Client: The site offers a small nonpolar patch, where a helix runs into a proline-bearing loop, with charged and polar groups around it. How does a nanobody cover that patch and still suit its rim?

Consultant: That is the problem posed by this target, an ArsR/SmtB family transcription factor from Micrococcales. All structures here are modelled, so every binding effect is a prediction, not a measurement.

Client: The target sequence is: MSQTPLVPVFAALGDETRWSILAALGGGDASASTLAGRLPVTRQAIAKHLAVLQDVGLVEPVRVGREVRYRVLGARLTATARDLDRVGAEWEQRLAEIKRIAEGL

The starting nanobody is: QVQLQESGGGLVQAGGSLRLSCAGSGRTSSISTMAWFRQAPGKEREFVSSIKIGTGSTVYRDSVKGRFTIARDNAANAVYLQMNSLKPEDTAVYYCAAQVRRNYNLYWGQGTQVTVSS

Co-folded model of the target and the binder:
Amino acid sequence: MSQTPLVPVFAALGDETRWSILAALGGGDASASTLAGRLPVTRQAIAKHLAVLQDVGLVEPVRVGREVRYRVLGARLTATARDLDRVGAEWEQRLAEIKRIAEGL
Amino acid sequence: QVQLQESGGGLVQAGGSLRLSCAGSGRTSSISTMAWFRQAPGKEREFVSSIKIGTGSTVYRDSVKGRFTIARDNAANAVYLQMNSLKPEDTAVYYCAAQVRRNYNLYWGQGTQVTVSS
């Protein structure tokens, strides 16, 4: 439980179309049909990309009447950013320790 | 800030052809993708075709594949949509759109009417 795998989330984020979908959803929840009027890709491609984003917990479906809209899960994005920052901070600490040892000589 | 202006719309008989043009101005160097959408009365706007500026890769909705061709003029900030074998169901306002790399939002033209009579 202490370590969440980052690779699936980064793989999901490593696509320009999936970033476009996330950006479009940042302005509010939207259906696949609505996204197809806002993005330069087919509706079928959007549906496939939404499934990828949902599988890694970056979006979720939300029912509004008879319509299914999708919502960005910001908490997952924030958690991913914190995990990446922690890795970077660990490397910065190791470099600082190496420098102190070298200068102490 | 990208400004887009469509042209080339009009009235045409079924089976005919039209060529739409979209001219871009402003900060056009940041454009990653140019696209055409259309909206018929009482219907939602729908994707028609797109072209990625860097690769030239094209995408078409299934219903226009083989009939429509999107192309970019490399010497101009322009994109074209050649529409052949037009059908009455192609009747719509056609919109040019540009996607920029940094914000992923689309900038839209004002639209040009295409009417296909039987």

Where do they meet?

Consultant: Numbering runs sequentially along each chain, not by an antibody scheme. The binder's Thr33, Ala35, Phe47, Ser50 and Gln99 surround target Pro40. Binder Phe37 and Leu106 lie against target Arg38, and CDR3's Tyr104 rests on a target helix. Each mutant is built on the template, the best design so far, and compared with it.

Client: What does p.Asn103Glu do in CDR3?

Consultant: Computed binding goes up, making this the template. Neither side chain touches the target steadily, so the effect seems indirect. Binder Glu44 gains packing on target Thr34 and binder Leu106 on Pro40, while binder Gln99 loses its hydrogen bond to target Ser20.

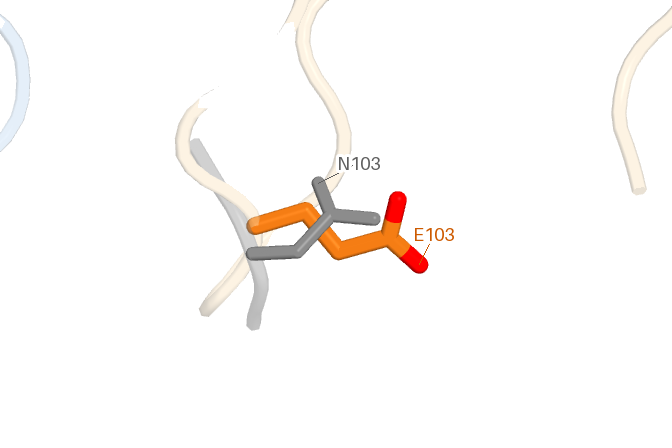
The p.Asn103Glu swap, old side chain gray and new orange, with no target residue (blue in other close-ups) near enough to draw. These views use one predicted model apiece and draw its polar contacts as dashes; some don't hold up in repeat predictions, and the text doesn't count them.

Client: And p.Ser50Asp in CDR2?

Consultant: Computed binding drops sharply. Ser50 touches target Pro40 and hydrogen-bonds to its backbone, whereas the mutant has no reliable pose. Aspartate is larger and normally cannot donate that bond, which may explain the loss.

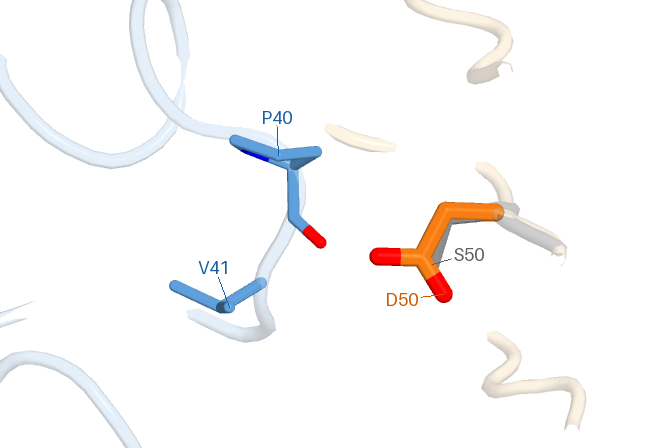
The p.Ser50Asp swap, overlaid on the template's pose, by target Pro40 and Val41.

Client: What about p.Tyr104Ser?

Consultant: It sends computed binding far down. The tyrosine covers target Trp19, Ser20 and Ala23; with serine, no convincing complex emerges. Serine retains a hydroxyl, so the broad ring is probably what matters.

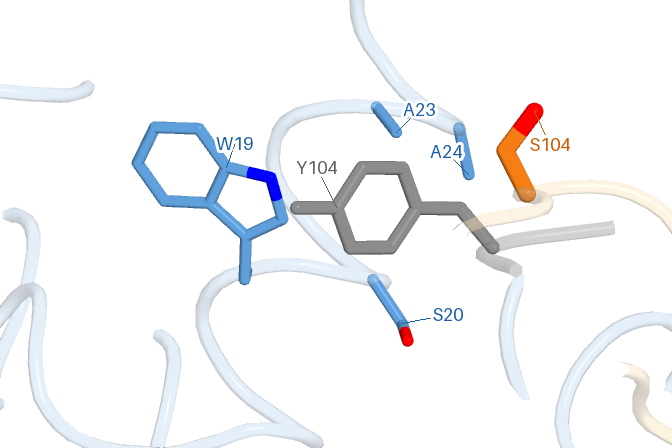
The p.Tyr104Ser swap beside target Trp19, Ser20, Ala23 and Ala24.

Client: How does p.Thr33Gln/p.Tyr104Asn/p.Leu106Phe fare?

Consultant: Computed binding falls steeply, and the pose is uncertain. The swaps alter two binder contacts with target Pro40 and remove the ring from the helix. Losing the ring could suffice, but the three cannot be separated.

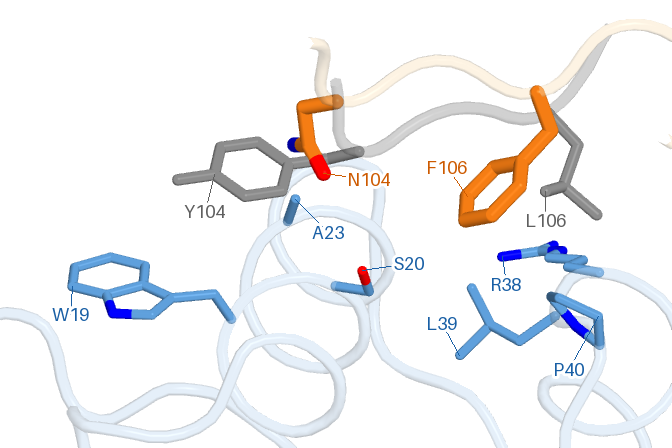
The p.Tyr104Asn/p.Leu106Phe swaps near target Trp19, Ala23, Arg38 and Pro40.

Client: Then p.Ser50Arg/p.Tyr104Ala/p.Leu106Ile?

Consultant: Computed binding is much lower, with no dependable pose. Alanine cannot span the helix as tyrosine does, arginine may crowd target Pro40, and isoleucine reshapes another contact with that proline. Any could contribute.

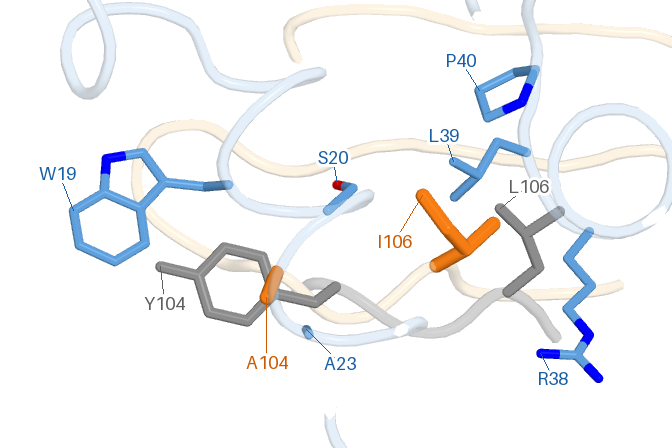
The p.Tyr104Ala/p.Leu106Ile swaps near target Trp19, Ala23, Arg38 and Pro40.

Client: What of p.Thr33Ile/p.Ser50Arg/p.Tyr104Arg?

Consultant: Computed binding goes down a long way, though there is a pose to inspect. Binder Ile33 still meets target Pro40, but Arg50 only grazes it, without serine's hydrogen bond. Binder Arg104 retains just Trp19 of tyrosine's helix contacts. Binder Glu44 also approaches target Glu67, a possible repulsion.

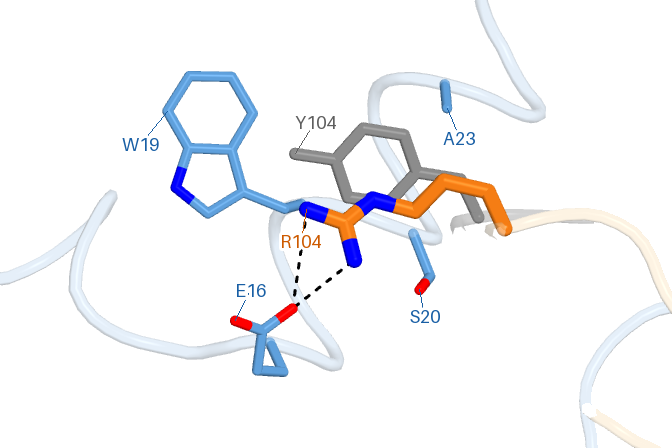
The p.Tyr104Arg swap with target Glu16, Trp19, Ser20 and Ala23.

Client: And p.Thr33Val alone, in CDR1?

Consultant: Computed binding holds about level, and the template keeps threonine. Both similarly shaped side chains rest on target Pro40, suggesting the hydroxyl is dispensable.

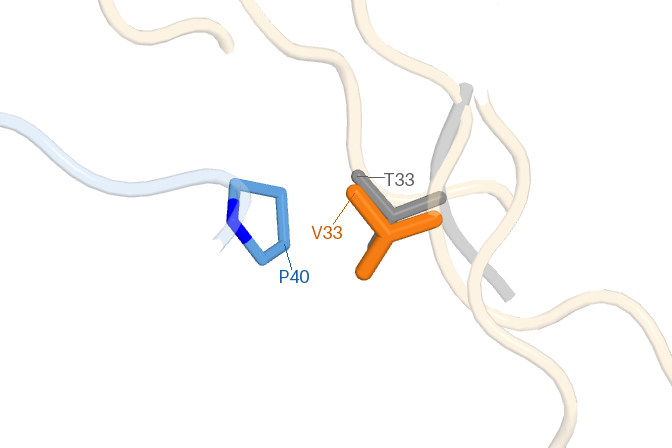
The p.Thr33Val swap next to target Pro40.

Client: What happens with p.Leu106Ser in CDR3?

Consultant: A large fall in computed binding follows. Leucine sits against target Pro40, while the serine mutant cannot be placed with confidence. A short polar side chain probably leaves that nonpolar ring poorly covered.

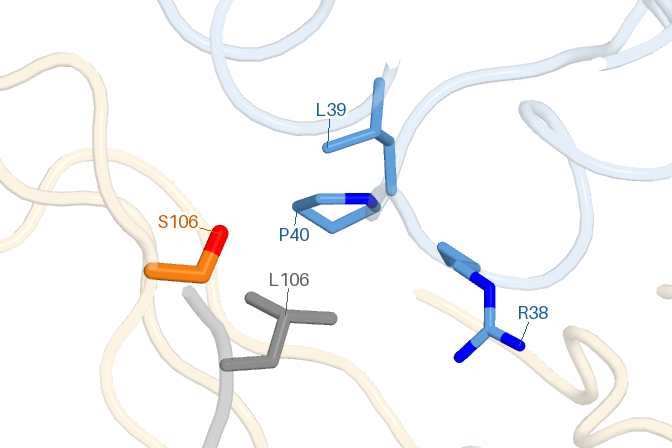
The p.Leu106Ser swap by target Arg38, Leu39 and Pro40.

Client: Consider p.Ala35Leu/p.Ser50Arg/p.Leu106Tyr.

Consultant: Computed binding plunges, leaving no trustworthy pose. All three original side chains touch target Pro40, and each replacement is bigger. Crowding is plausible, though no single swap can be blamed.

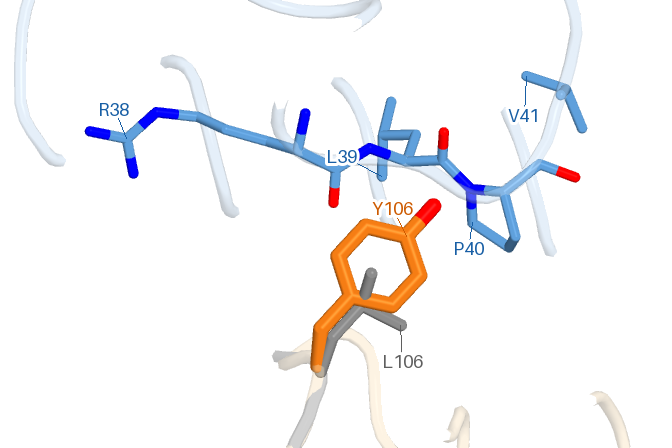
The p.Leu106Tyr swap, overlaid on the template's pose, near target Arg38, Leu39, Pro40 and Val41.

Client: How about p.Gln99Ile in CDR3?

Consultant: Down goes computed binding, by a wide margin. Glutamine lies against target Pro40; isoleucine yields no clear pose. Being nonpolar is evidently not enough, and branching near the backbone may fit worse than a slender, polar-tipped chain.

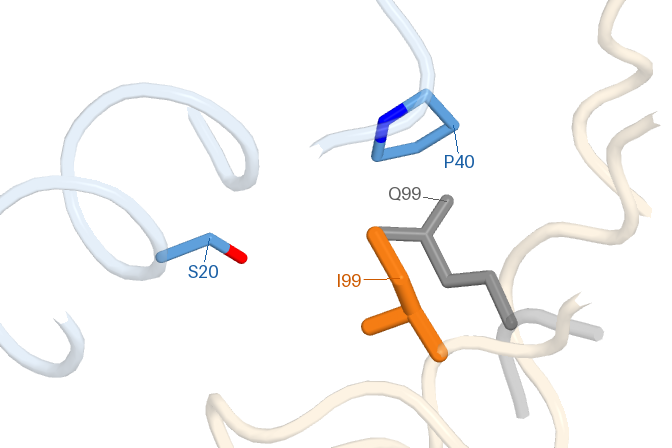
The p.Gln99Ile swap with target Ser20 and Pro40.

Client: What comes of p.Thr55Ser/p.Arg102Gly/p.Asn105Pro?

Consultant: Computed binding rises, and all three swaps enter the template. None of the old side chains holds a steady target contact, nor do Ser55 and Pro105, but Gly102 hydrogen-bonds through its backbone to target Glu16. Binder Tyr104 shifts from target Trp19 and Ser20 to Ala24 and Leu39, keeping Ala23. Glycine and proline may reshape CDR3, although the credit belongs to the set.

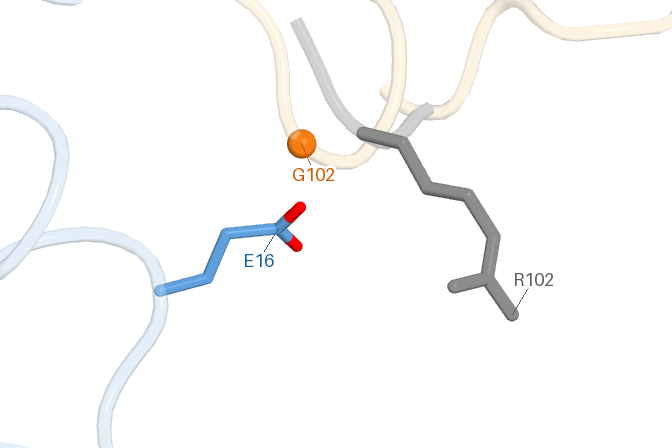
The p.Arg102Gly swap beside target Glu16.

Client: And p.Ala35Tyr/p.Ser50Lys/p.Gly102Leu?

Consultant: Computed binding sinks far below the template's, without a credible pose. Bulk replaces two small residues at target Pro40 and the glycine bonded to Glu16. Either region might lack room.

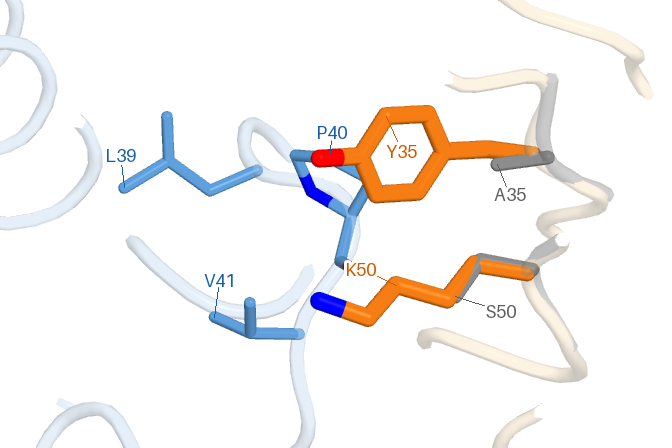
The p.Ala35Tyr/p.Ser50Lys swaps, overlaid on the template's pose, by target Leu39, Pro40 and Val41.

Client: What does p.Arg101Tyr/p.Gly102Lys/p.Tyr104Trp give?

Consultant: Computed binding goes down. In the template, Arg101 forms a salt bridge with target Glu16 alongside Gly102's hydrogen bond; Tyr101 and Lys102 merely brush it. Binder Trp104 adds target Ser20 and Arg38 to tyrosine's contacts, while binder Gln99 leaves Pro40. The wider ring apparently does not offset the losses, but its own effect is unknown.

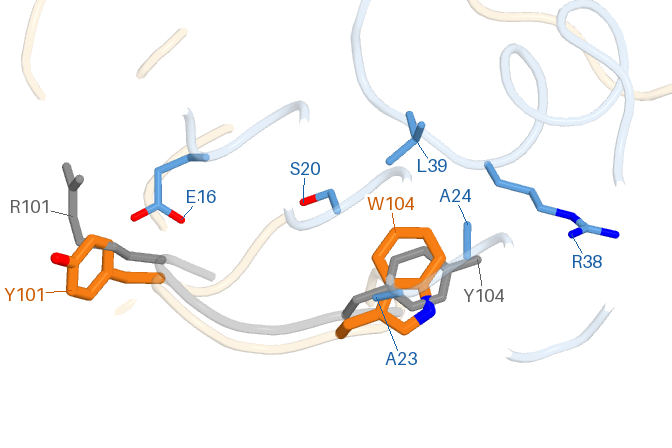
The p.Arg101Tyr/p.Tyr104Trp swaps with target Glu16, Ala23, Ala24 and Leu39.

Client: How does p.Thr33Ile/p.Gly54Asp/p.Gln99Lys compare?

Consultant: Computed binding is essentially unchanged, so the template stands. Ile33 keeps threonine's contact with target Pro40, and CDR2 position 54 has no steady contact either way. Lys99 trades Pro40 for a salt bridge to target Glu16 and a hydrogen bond to Ser20, perhaps an even exchange.

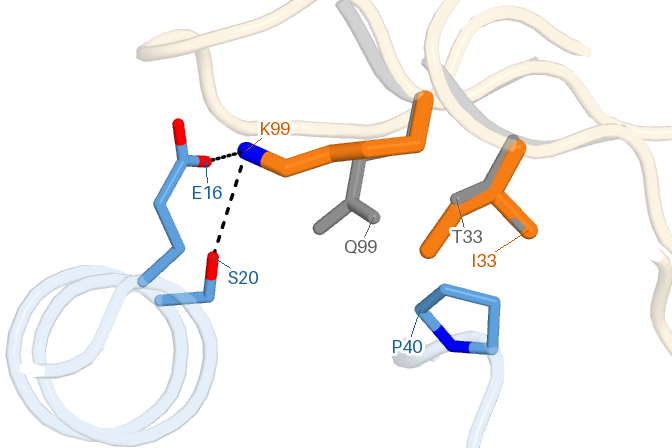
The p.Thr33Ile/p.Gln99Lys swaps near target Glu16, Ser20 and Pro40.

Client: And p.Arg101Lys?

Consultant: There is little movement in computed binding, and arginine stays. Lysine touches target Glu16 without the salt bridge, so that exact pairing seems unnecessary when the positive charge remains.

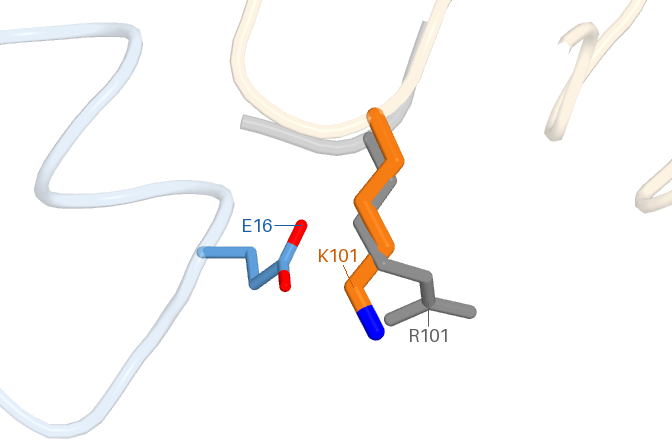
The p.Arg101Lys swap beside target Glu16.

Client: What about p.Ala35Met/p.Ser50Asn/p.Tyr104Glu?

Consultant: Computed binding drops heavily, and no pose is convincing. Two residues at target Pro40 grow, and a charge replaces the ring on nonpolar Ala23, Ala24 and Leu39. Both changes could hurt.

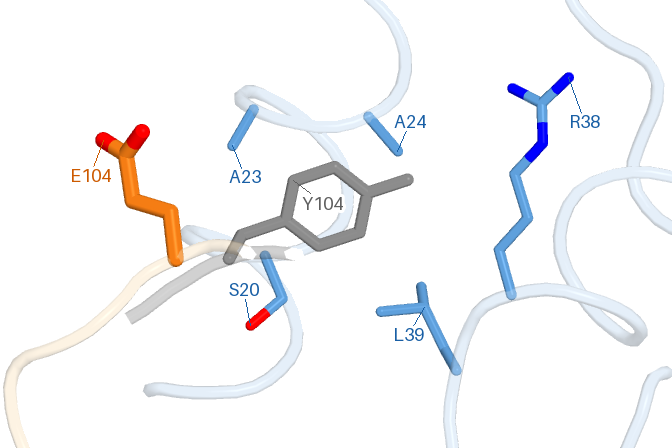
The p.Tyr104Glu swap, overlaid on the template's pose, near target Ala23, Ala24 and Leu39.

Client: And p.Arg101Glu/p.Tyr104Asp/p.Leu106Ile?

Consultant: Computed binding is far lower, with the pose unresolved. Binder Glu101 could repel target Glu16, and Asp104 suits the nonpolar patch poorly. Isoleucine also alters the side chain lying on target Arg38, Leu39 and Pro40. Their shares are unknown.

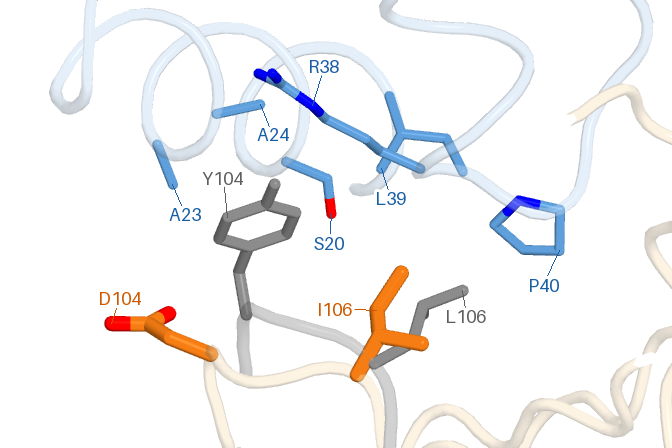
The p.Tyr104Asp/p.Leu106Ile swaps, overlaid on the template's pose, near target Ala23, Arg38, Leu39 and Pro40.

Client: Which design comes out best?

Consultant: The one carrying p.Thr55Ser/p.Arg102Gly/p.Asn103Glu/p.Asn105Pro. Its computed binding is far above the start's, and its interface is confidently predicted.

Its sequence is: QVQLQESGGGLVQAGGSLRLSCAGSGRTSSISTMAWFRQAPGKEREFVSSIKIGSGSTVYRDSVKGRFTIARDNAANAVYLQMNSLKPEDTAVYYCAAQVRGEYPLYWGQGTQVTVSS

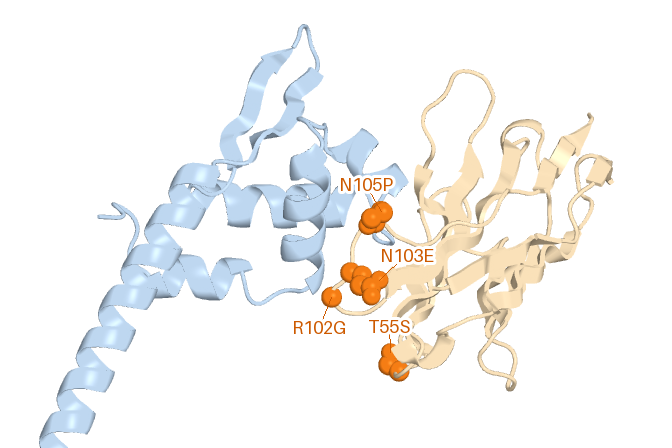
The whole final complex, target pale blue and binder pale orange, with side chains that differ from the start as orange spheres.

Client: So what does this target want from a binder?

Consultant: The predictions favor a snug enclosure for target Pro40. On the binder, that means small Ala35, Ser50 bonding to the proline's backbone, nonpolar Leu106 and unbranched Gln99. Position 33 accepts valine, and in combination isoleucine, as position 99 does lysine.

They also favor an aromatic ring at binder position 104 over target Ala23, Ala24 and Leu39. Facing target Glu16, they favor arginine or lysine at 101 and a backbone hydrogen bond from Gly102, in a loop with Glu103 and Pro105. The framework's Phe37, Glu44, Arg45 and Phe47 hold the target's stretch from Thr34 to Thr42, though no swap tests them.

Avoid aspartate at binder position 50, isoleucine at 99, and serine at 104 or 106, each of which alone sharply lowers computed binding. Bulk at 35, 50 or 102 and acidic residues at 101 or 104 also look unfavorable, but that evidence comes only from combined swaps.